User: The target is a group II intron maturase-specific domain-containing protein.

Target sequence: MMFTAFLPAISNQALKRLSKTVRSWGLHRRTAQESSDLARTVNPVVRGWMNYYGRFYRSALYPLLDRINTYLLRWIQKKYRVGTKQALRRLARGHTSRPKYFAHWTWAAPAGARLRTTRAV

Starting nanobody, numbered sequentially along the chain: QVQLVESGGGLVQAGGSLRLSCAASGFIDSIGSMHWYRQAPGKEREWVAAINFILDITHYADSVKGRFTISRDNAKNTVYLQMNSLKPEDTAVYYCNVDTADDDDDDPDYWGQGTQVTVSS

Computed backbone of the complex, before any changes:
């Protein structure tokens, strides 16, 4: 066990820095890459964030993790030239078949409880 | 140019309920998610709940999970925070905030004026 029971709450400034880092990856513009290349970029960094902040402050990370999912959605839209509904279905199917493909998917699925994936388009 | 108006705050006894509203207007197409934050006197503003319009996903801070519910009006960009089983610790000014999907926005500062919630013991 490496930590005391107290870690400082993640500050608003720290959350902004993490959000800027996610933005800087430009995932949605990497249409020449495959999803495995995106995962290779994202997973080591995001796993570190989940380990450092997530033991006591996991819920504060959820909006950031959702932002990563929206960039993946936009990547699907641009790479495969599909609209939002089709892109969401592809993303949700990817999560269903490989729920650990992106490290953050263990905490933040790319589809809500109200959107059940029954059939891919 | 997104404008946000919060309402529904007030004084309530512990164990009671309130429903907050946040109405957004302006450039609505740029909104990806809406958030509730709160700030108690002398404390940093803390995140409370989020709804992602693109992914159709909700998240809650651990301190409010099971007691608060975020929802939206499908016809308008209006978000609600249903607050049940209120505790004196929930006393704060509650703010709504939008998070845009825009890559170029380093400091998105679309905040409302806030609405006071006071929970008496």
């Amino acid at each position: 066990m490496m930590f005391t029971a107290f870690l400082p709450a993640i500050s608003n400034q720290a959350l902004k820095r993490l959000s800027k880092t996610v933005r800087s990856w430009g995932l949605h513009r990497r249409t020449a890459q495959e999803s495995s290349d995106l995962a290779r970029t994202v997973n080591p960094v995001v796993r570190g964030w989940m380990n450092y902040y997530g033991r006591f402050y996991r819920s504060a990370l959820y909006p950031l993790l959702d932002r990563i999912n929206t960039y993946l959605l936009r990547w699907i839209q641009k790479k495969y030239r599909v609209g939002t509904k089709q892109a969401l279905r592809r993303l949700a199917r990817g999560h269903t078949s490989r729920p650990k493909y992106f490290a953050h998917w263990t905490w933040a699925a790319p589809a809500g409880a109200r959107l059940r994936t029954t059939r891919a388009v | 140019q997104v404008q946000l108006v919060e309402s529904g705050g007030g004084l309530v006894q512990a164990g009671g309920s309130l429903r907050l509203s946040c109405a957004a207007s302006g450039f609505i197409d740029s909104i990806g998610s809406m958030h509730w934050y709160r700030q108690a006197p002398g404390k940093e503003r803390e995140w409370v709940a989020a709804i992602n319009f693109i992914l159709d996903i909700t998240h809650y801070a651990d301190s409010v999970k099971g007691r608060f519910t975020i929802s939206r009006d499908n016809a308008k960009n209006t978000v609600y925070l249903q607050m049940n089983s209120l505790k004196p610790e929930d006393t704060a000014v509650y703010y709504c905030n939008v998070d845009t999907a825009d890559d170029d926005d380093d400091d998105p500062d679309y905040w409302g004026q806030g609405t006071q919630v006071t929970v008496s013991s």

All structures and outcomes here come from computation, not from experiment.

The first trial is T100V in CDR3, where T100 only grazes target R67. How is it expected to bind relative to the parent sequence?

Expert: Likely about the same, so the parent sequence stays. V100 also grazes target R67, suggesting that the hydroxyl matters little. The backbone hydrogen bonds from binder R45 and D62 to target N12 and S59 drop out.

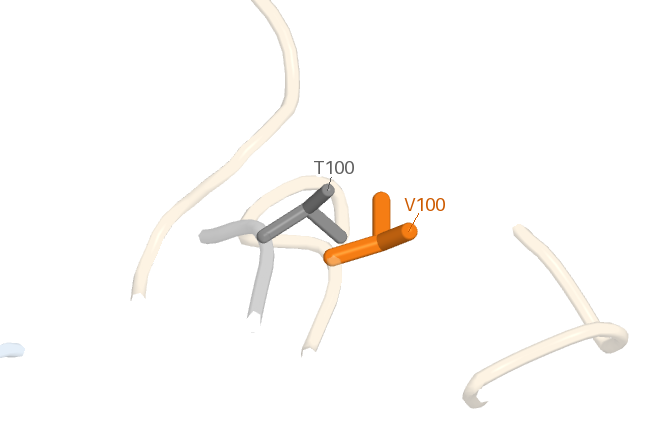
T100V, with the old side chain gray and the new one orange; target residues, blue in other close-ups, are too distant to be drawn. In every panel, a dashed line is a polar contact in that particular model; the text goes by what most predictions agree on, which may be fewer bonds.

User: N52 in CDR2 lightly touches target D66 and T70. Would N52T improve the binder?

Expert: No, a large setback is predicted. The variant cannot be placed reliably on the target, so contacts offer no explanation. Asparagine's length and amide may matter more than its light touch suggests.

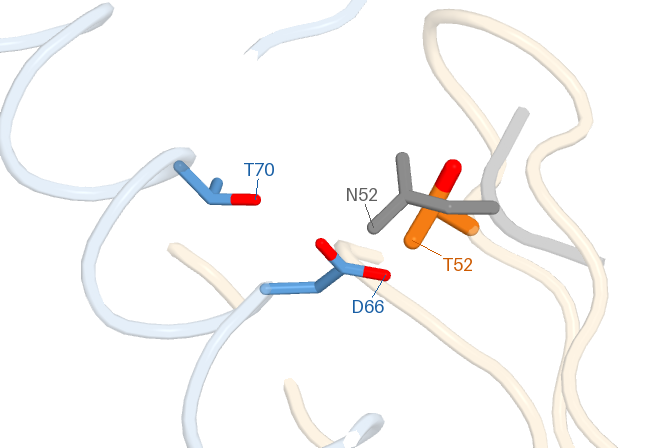
N52T beside target D66 and T70.

User: I57 in CDR2 rests against target A111 and G112. What happens to binding with I57A?

Expert: Predicted binding decreases. A57 only brushes target D66, probably being too short to reach the old partners. Binder D107 gains a salt bridge to target R67, while binder R45 loses its backbone hydrogen bond.

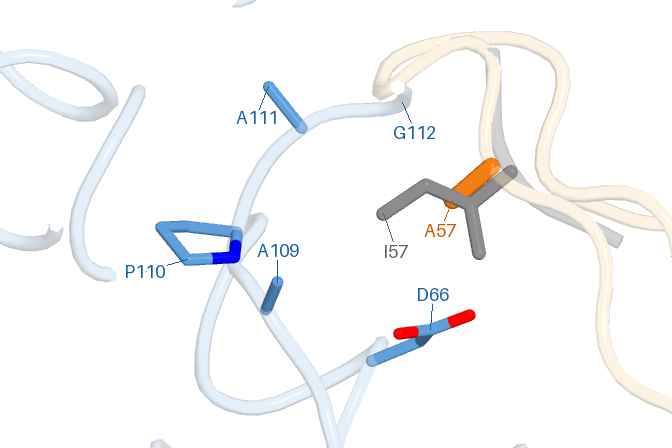
I57A with target D66 and A109 through G112.

User: What is expected of I28T/I57N? I28 in CDR1 has no stable target contact, while I57 lies against target A111 and G112.

Expert: Binding is likely comparable, and neither change is kept. T28 remains unengaged, while N57 hydrogen bonds to target D66 and the backbone of target A109 and G112. Polar bonds may substitute for the lost packing, though neither change is tested alone.

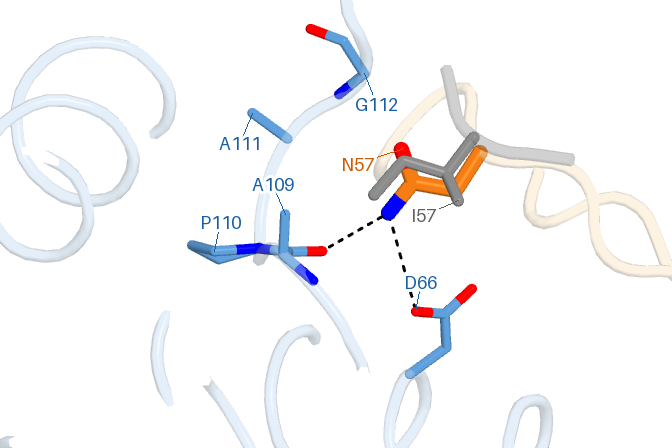
I57N with target D66 and A109 through G112.

User: D107 in CDR3 forms a salt bridge with target K16. Would D107H be an improvement?

Expert: No, it is predicted to be a lateral move. H107 gives up the bridge and just grazes target R23, so that charge pair appears to contribute little.

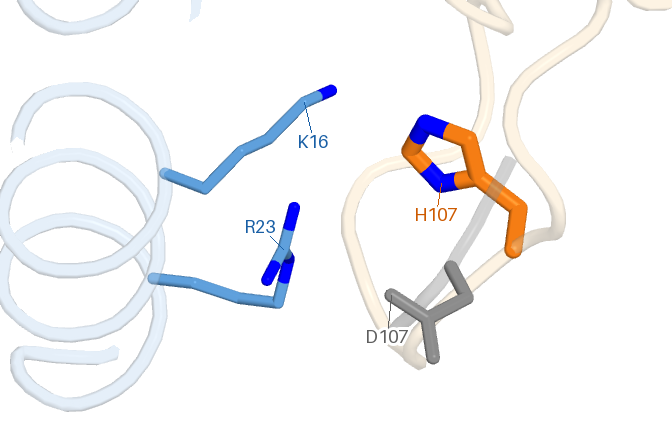
D107H with target K16 and R23.

User: I54 in CDR2 skims target L73 and L88. What does I54V do to binding?

Expert: Modelled binding stays put. The smaller V54 settles against target T70, which may offset binder D103 losing its bonds to target H28 and R29.

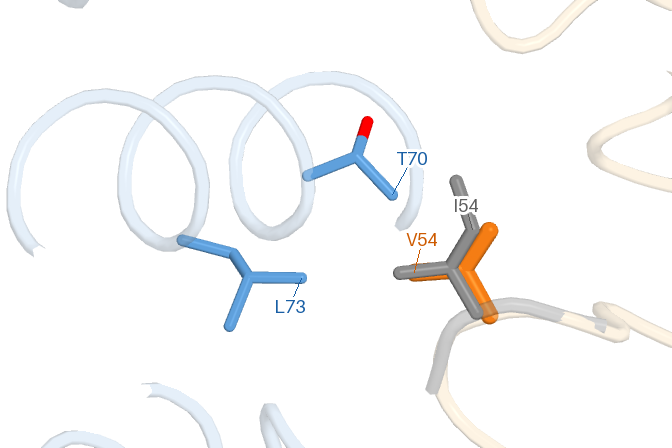
I54V near target T70 and L73.

User: L55 in CDR2 sits against target helix residues D66, N69 and T70. How should L55I compare with the parent sequence?

Expert: Binding is likely impaired. I55 keeps target D66 and N69 but trades T70 for L88, and binder D103 loses its bonds to target H28 and R29. Isoleucine branches closer to the backbone, which may fit this helix less well.

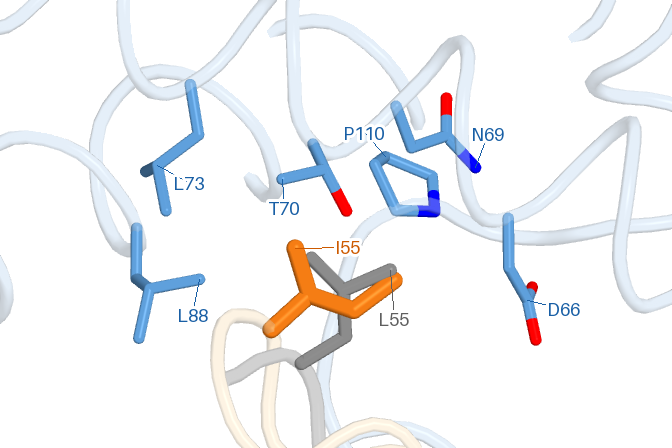
L55I among target D66, N69, T70 and L88.

User: D56 in CDR2 makes glancing contact with target G112 and R114. Would switching to D56H help?

Expert: No, the prediction is a sideways step. H56 has no lasting target contact, and binder D62 loses its backbone hydrogen bond to target S59. The acid at position 56 seems dispensable.

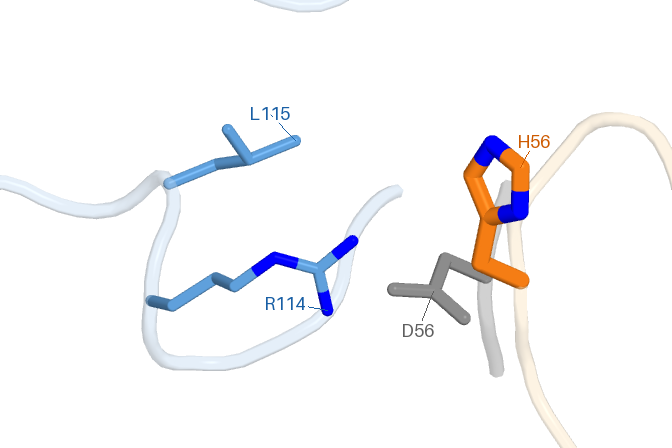
D56H near target R114 and L115.

User: What happens with N52Y/D106E? N52 brushes target D66 and T70, and D106 in CDR3 brushes target K20 and R23.

Expert: Computed binding decreases. Y52 leans on target D66, and E106 grazes target R23. Among several other shifts, binder L55 loses its packing against target D66, and binder D103 exchanges its hydrogen bond to target H28 for a salt bridge to K78. The bulky ring may crowd its neighbours, but the two changes cannot be separated.

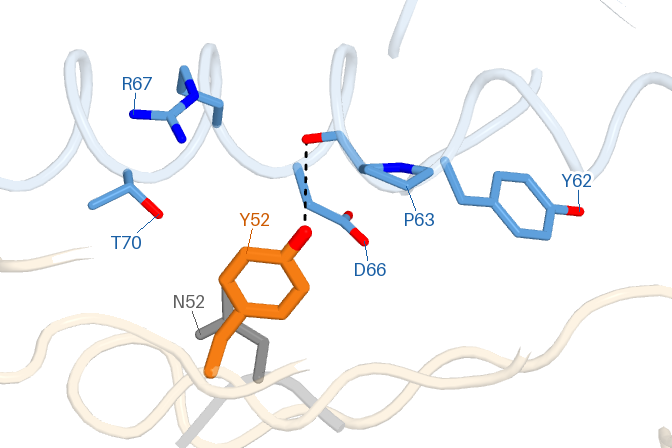
N52Y with target Y62, P63, D66, R67 and T70.

User: Give the expected outcome of L55K, which replaces the leucine lying against target D66, N69 and T70.

Expert: Binding is likely to be severely impaired. No dependable bound arrangement emerges, so there are no contacts to interpret. Despite the nearby acidic target D66, this spot may need leucine's nonpolar shape.

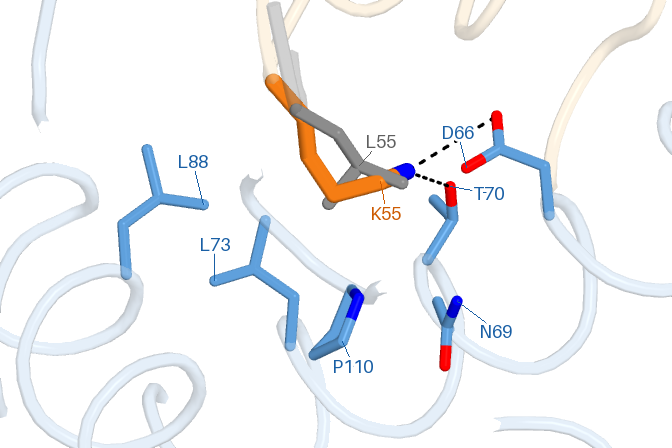
L55K among target D66, N69, T70 and L88.

User: D99 in CDR3 forms a salt bridge with target R67. Would D99E improve on the parent sequence?

Expert: Yes, an improvement is predicted, and D99E is carried forward. E99 keeps that bridge, although binder R45 and D62 lose their backbone hydrogen bonds. The contacts do not clearly explain the gain; the extra methylene may let the charges meet with less strain.

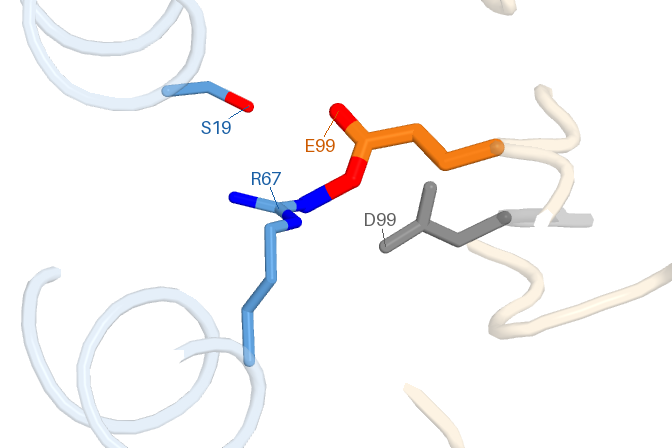
D99E with target S19 and R67.

User: A101 in CDR3 makes a backbone hydrogen bond to target R74. What happens when A101L is added?

Expert: Predicted binding increases, and A101L joins the parent sequence. L101 keeps the bond and nestles against target T70, Y71 and R74, probably covering helix surface that alanine cannot reach. Binder N52 gains a hydrogen bond to target T70 as binder L55 loses its packing there, and binder N97 and D109 make new contacts with target K16.

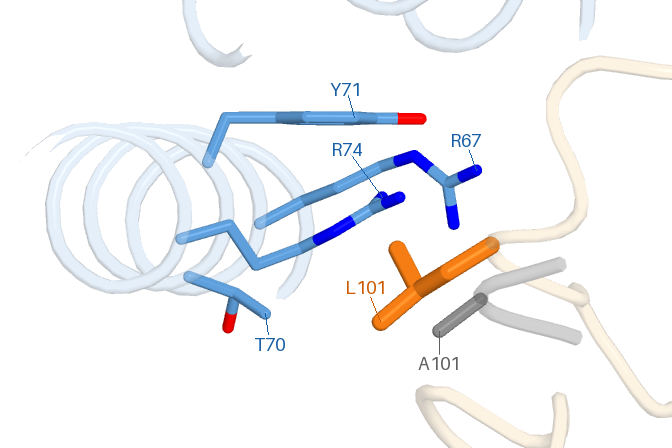
A101L with target R67, T70, Y71 and R74.

User: Binder N52 now hydrogen bonds to target T70. What is the expected result of N52S?

Expert: Binding is likely much weaker. S52 hardly reaches target T70, suggesting that serine is too short to replace the amide. Binder I54, N97 and E99 also lose contacts with target T70, K16 and S19, respectively, though binder D107 regains its bridge to target K16.

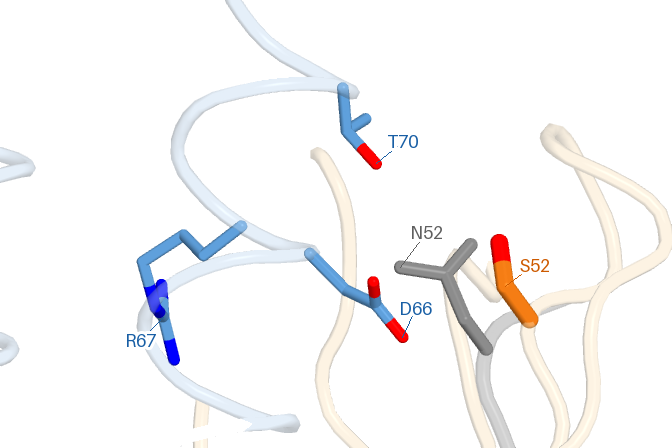
N52S beside target D66, R67 and T70.

User: Would L55I/D103N be a better binder? L55 now rests on target D66. D103 in CDR3 packs against and hydrogen bonds to target H28, and forms salt bridges with target R29 and R74.

Expert: No, a major setback is predicted. I55 still meets target D66, but N103 merely grazes target R23 and R67, and some other CDR3 contacts disappear. Removing the charge beside two arginines plausibly hurts, but L55I was unfavorable alone and may share the blame.

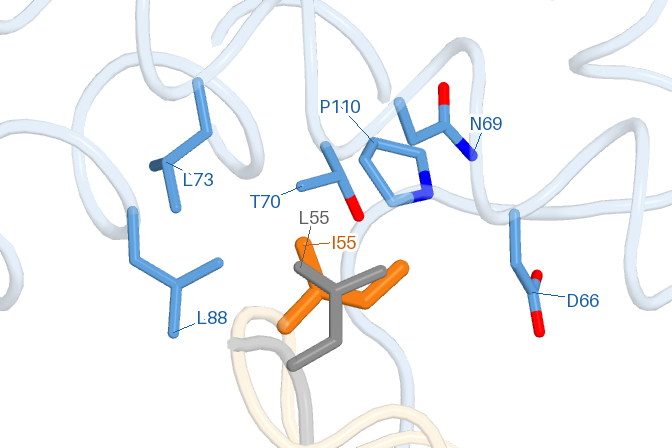
L55I, from L55I/D103N, with target D66, N69, T70 and L88.

User: D109 in CDR3 lies against target K16 and forms a salt bridge with it. How does binding respond to D109W?

Expert: Modelled binding holds level, so D109 stays. W109 spreads over target K16, S19 and K20, and binder D107 takes over the bridge, while binder D62, N97 and L101 lose hydrogen bonds. The added packing seems to balance the polar losses.

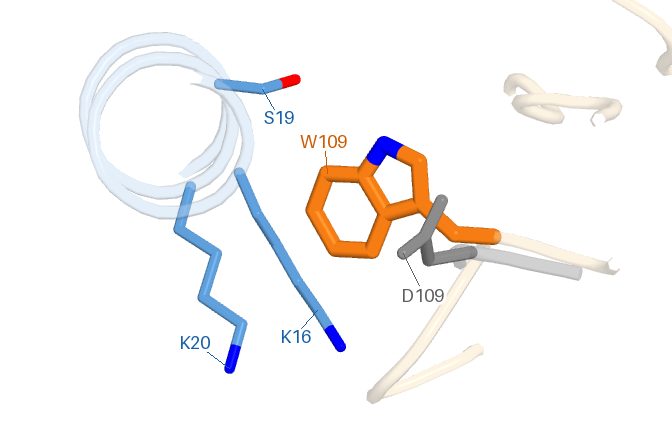
D109W with target K16, S19 and K20.

User: What is expected of D103G, which removes the side chain engaging target H28, R29 and R74?

Expert: Binding is likely impaired. G103 makes no persistent contact, and binder P108 and W111 lose their packing against target R23 and K16. This single change supports a role for the acid at that basic patch, although glycine may also loosen the loop.

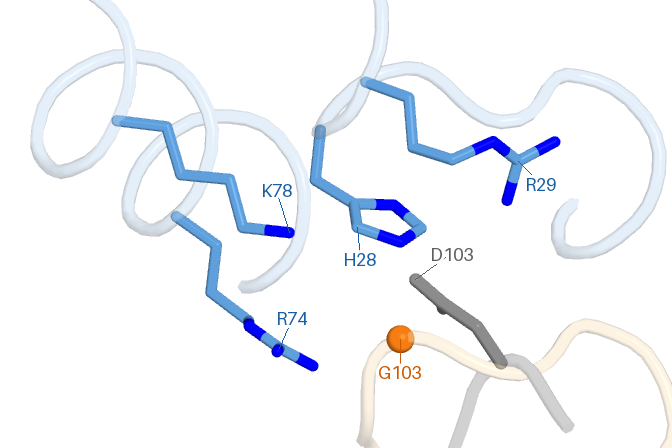
D103G with target H28, R29, R74 and K78.

User: I57 now rests against target D66 and A111, and P108 in CDR3 against target R23. Would I57L/P108Y improve the binder?

Expert: Yes, it is a predicted improvement, and both changes enter the parent sequence. L57 keeps only target D66, while Y108 lies against target K20 and R23. An aromatic ring can pack along such long basic side chains, but neither change can be credited alone.

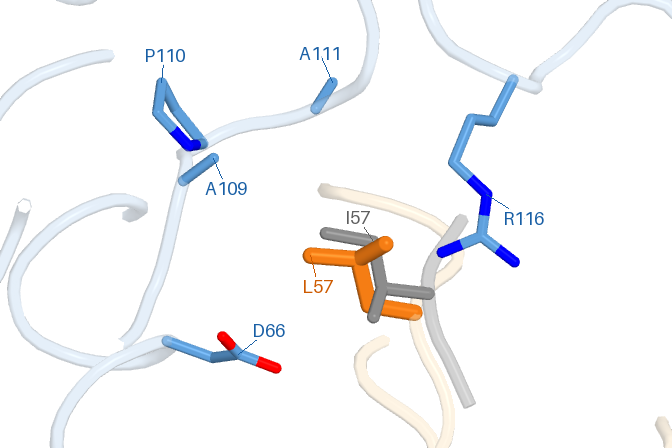
I57L with target D66, A109, P110, A111 and R116.

User: With Y108 lying against target K20 and R23, what happens on introducing Y108D?

Expert: Computed binding stays about the same, so Y108 remains. D108 forms salt bridges with target K20 and R67 and rests against R23, while binder L101 gains contacts with target Y71. Charge pairing apparently serves as well as aromatic packing here.

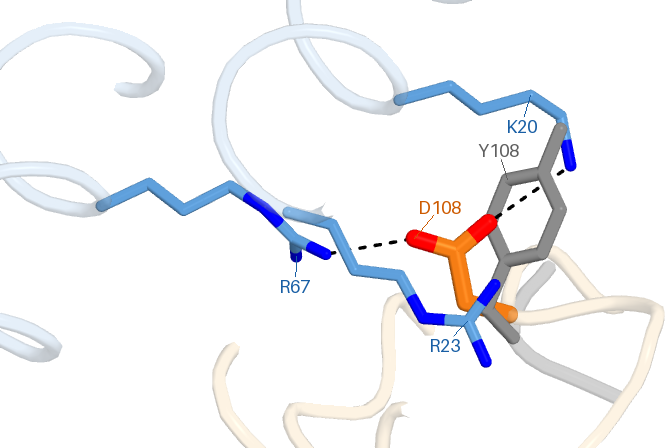
Y108D with target K20, R23 and R67.

User: Which design comes out best overall?

Expert: I57L/D99E/A101L/P108Y, which is predicted to bind far better than the starting nanobody and has a confidently modelled interface.

Its sequence: QVQLVESGGGLVQAGGSLRLSCAASGFIDSIGSMHWYRQAPGKEREWVAAINFILDLTHYADSVKGRFTISRDNAKNTVYLQMNSLKPEDTAVYYCNVETLDDDDDDYDYWGQGTQVTVSS

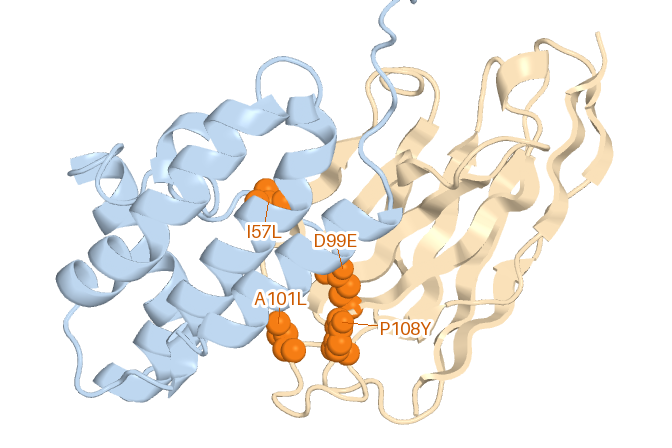
The whole final complex, with the target pale blue, the binder pale orange and the side chains that differ from the start as orange spheres.

User: What does this target want from a binder?

Expert: The predictions favor an acidic CDR3 facing the target's basic helices. Glutamate at binder position 99 reaches target K16, S19 and R67, while aspartate at 103 engages target H28 and R29. They also favor leucine at 101, against target T70 and R74. Position 108 takes tyrosine or aspartate about equally well. Not every acid is needed, since binder D56, D107 and D109 each tolerate a replacement.

In CDR2, they favor asparagine at 52, hydrogen bonded to target T70, and leucine at 55, against target D66 and N69. Position 57 appears to need enough side chain to pack or hydrogen bond. Binder W47 and H59 cover the target from S59 to D66, and framework Y37 and W111 meet target N12 and K16, though none of these binder positions is varied.

The predictions advise against threonine or serine at binder position 52, and possibly tyrosine, along with isoleucine or lysine at 55, alanine at 57, and removing the acid at 103.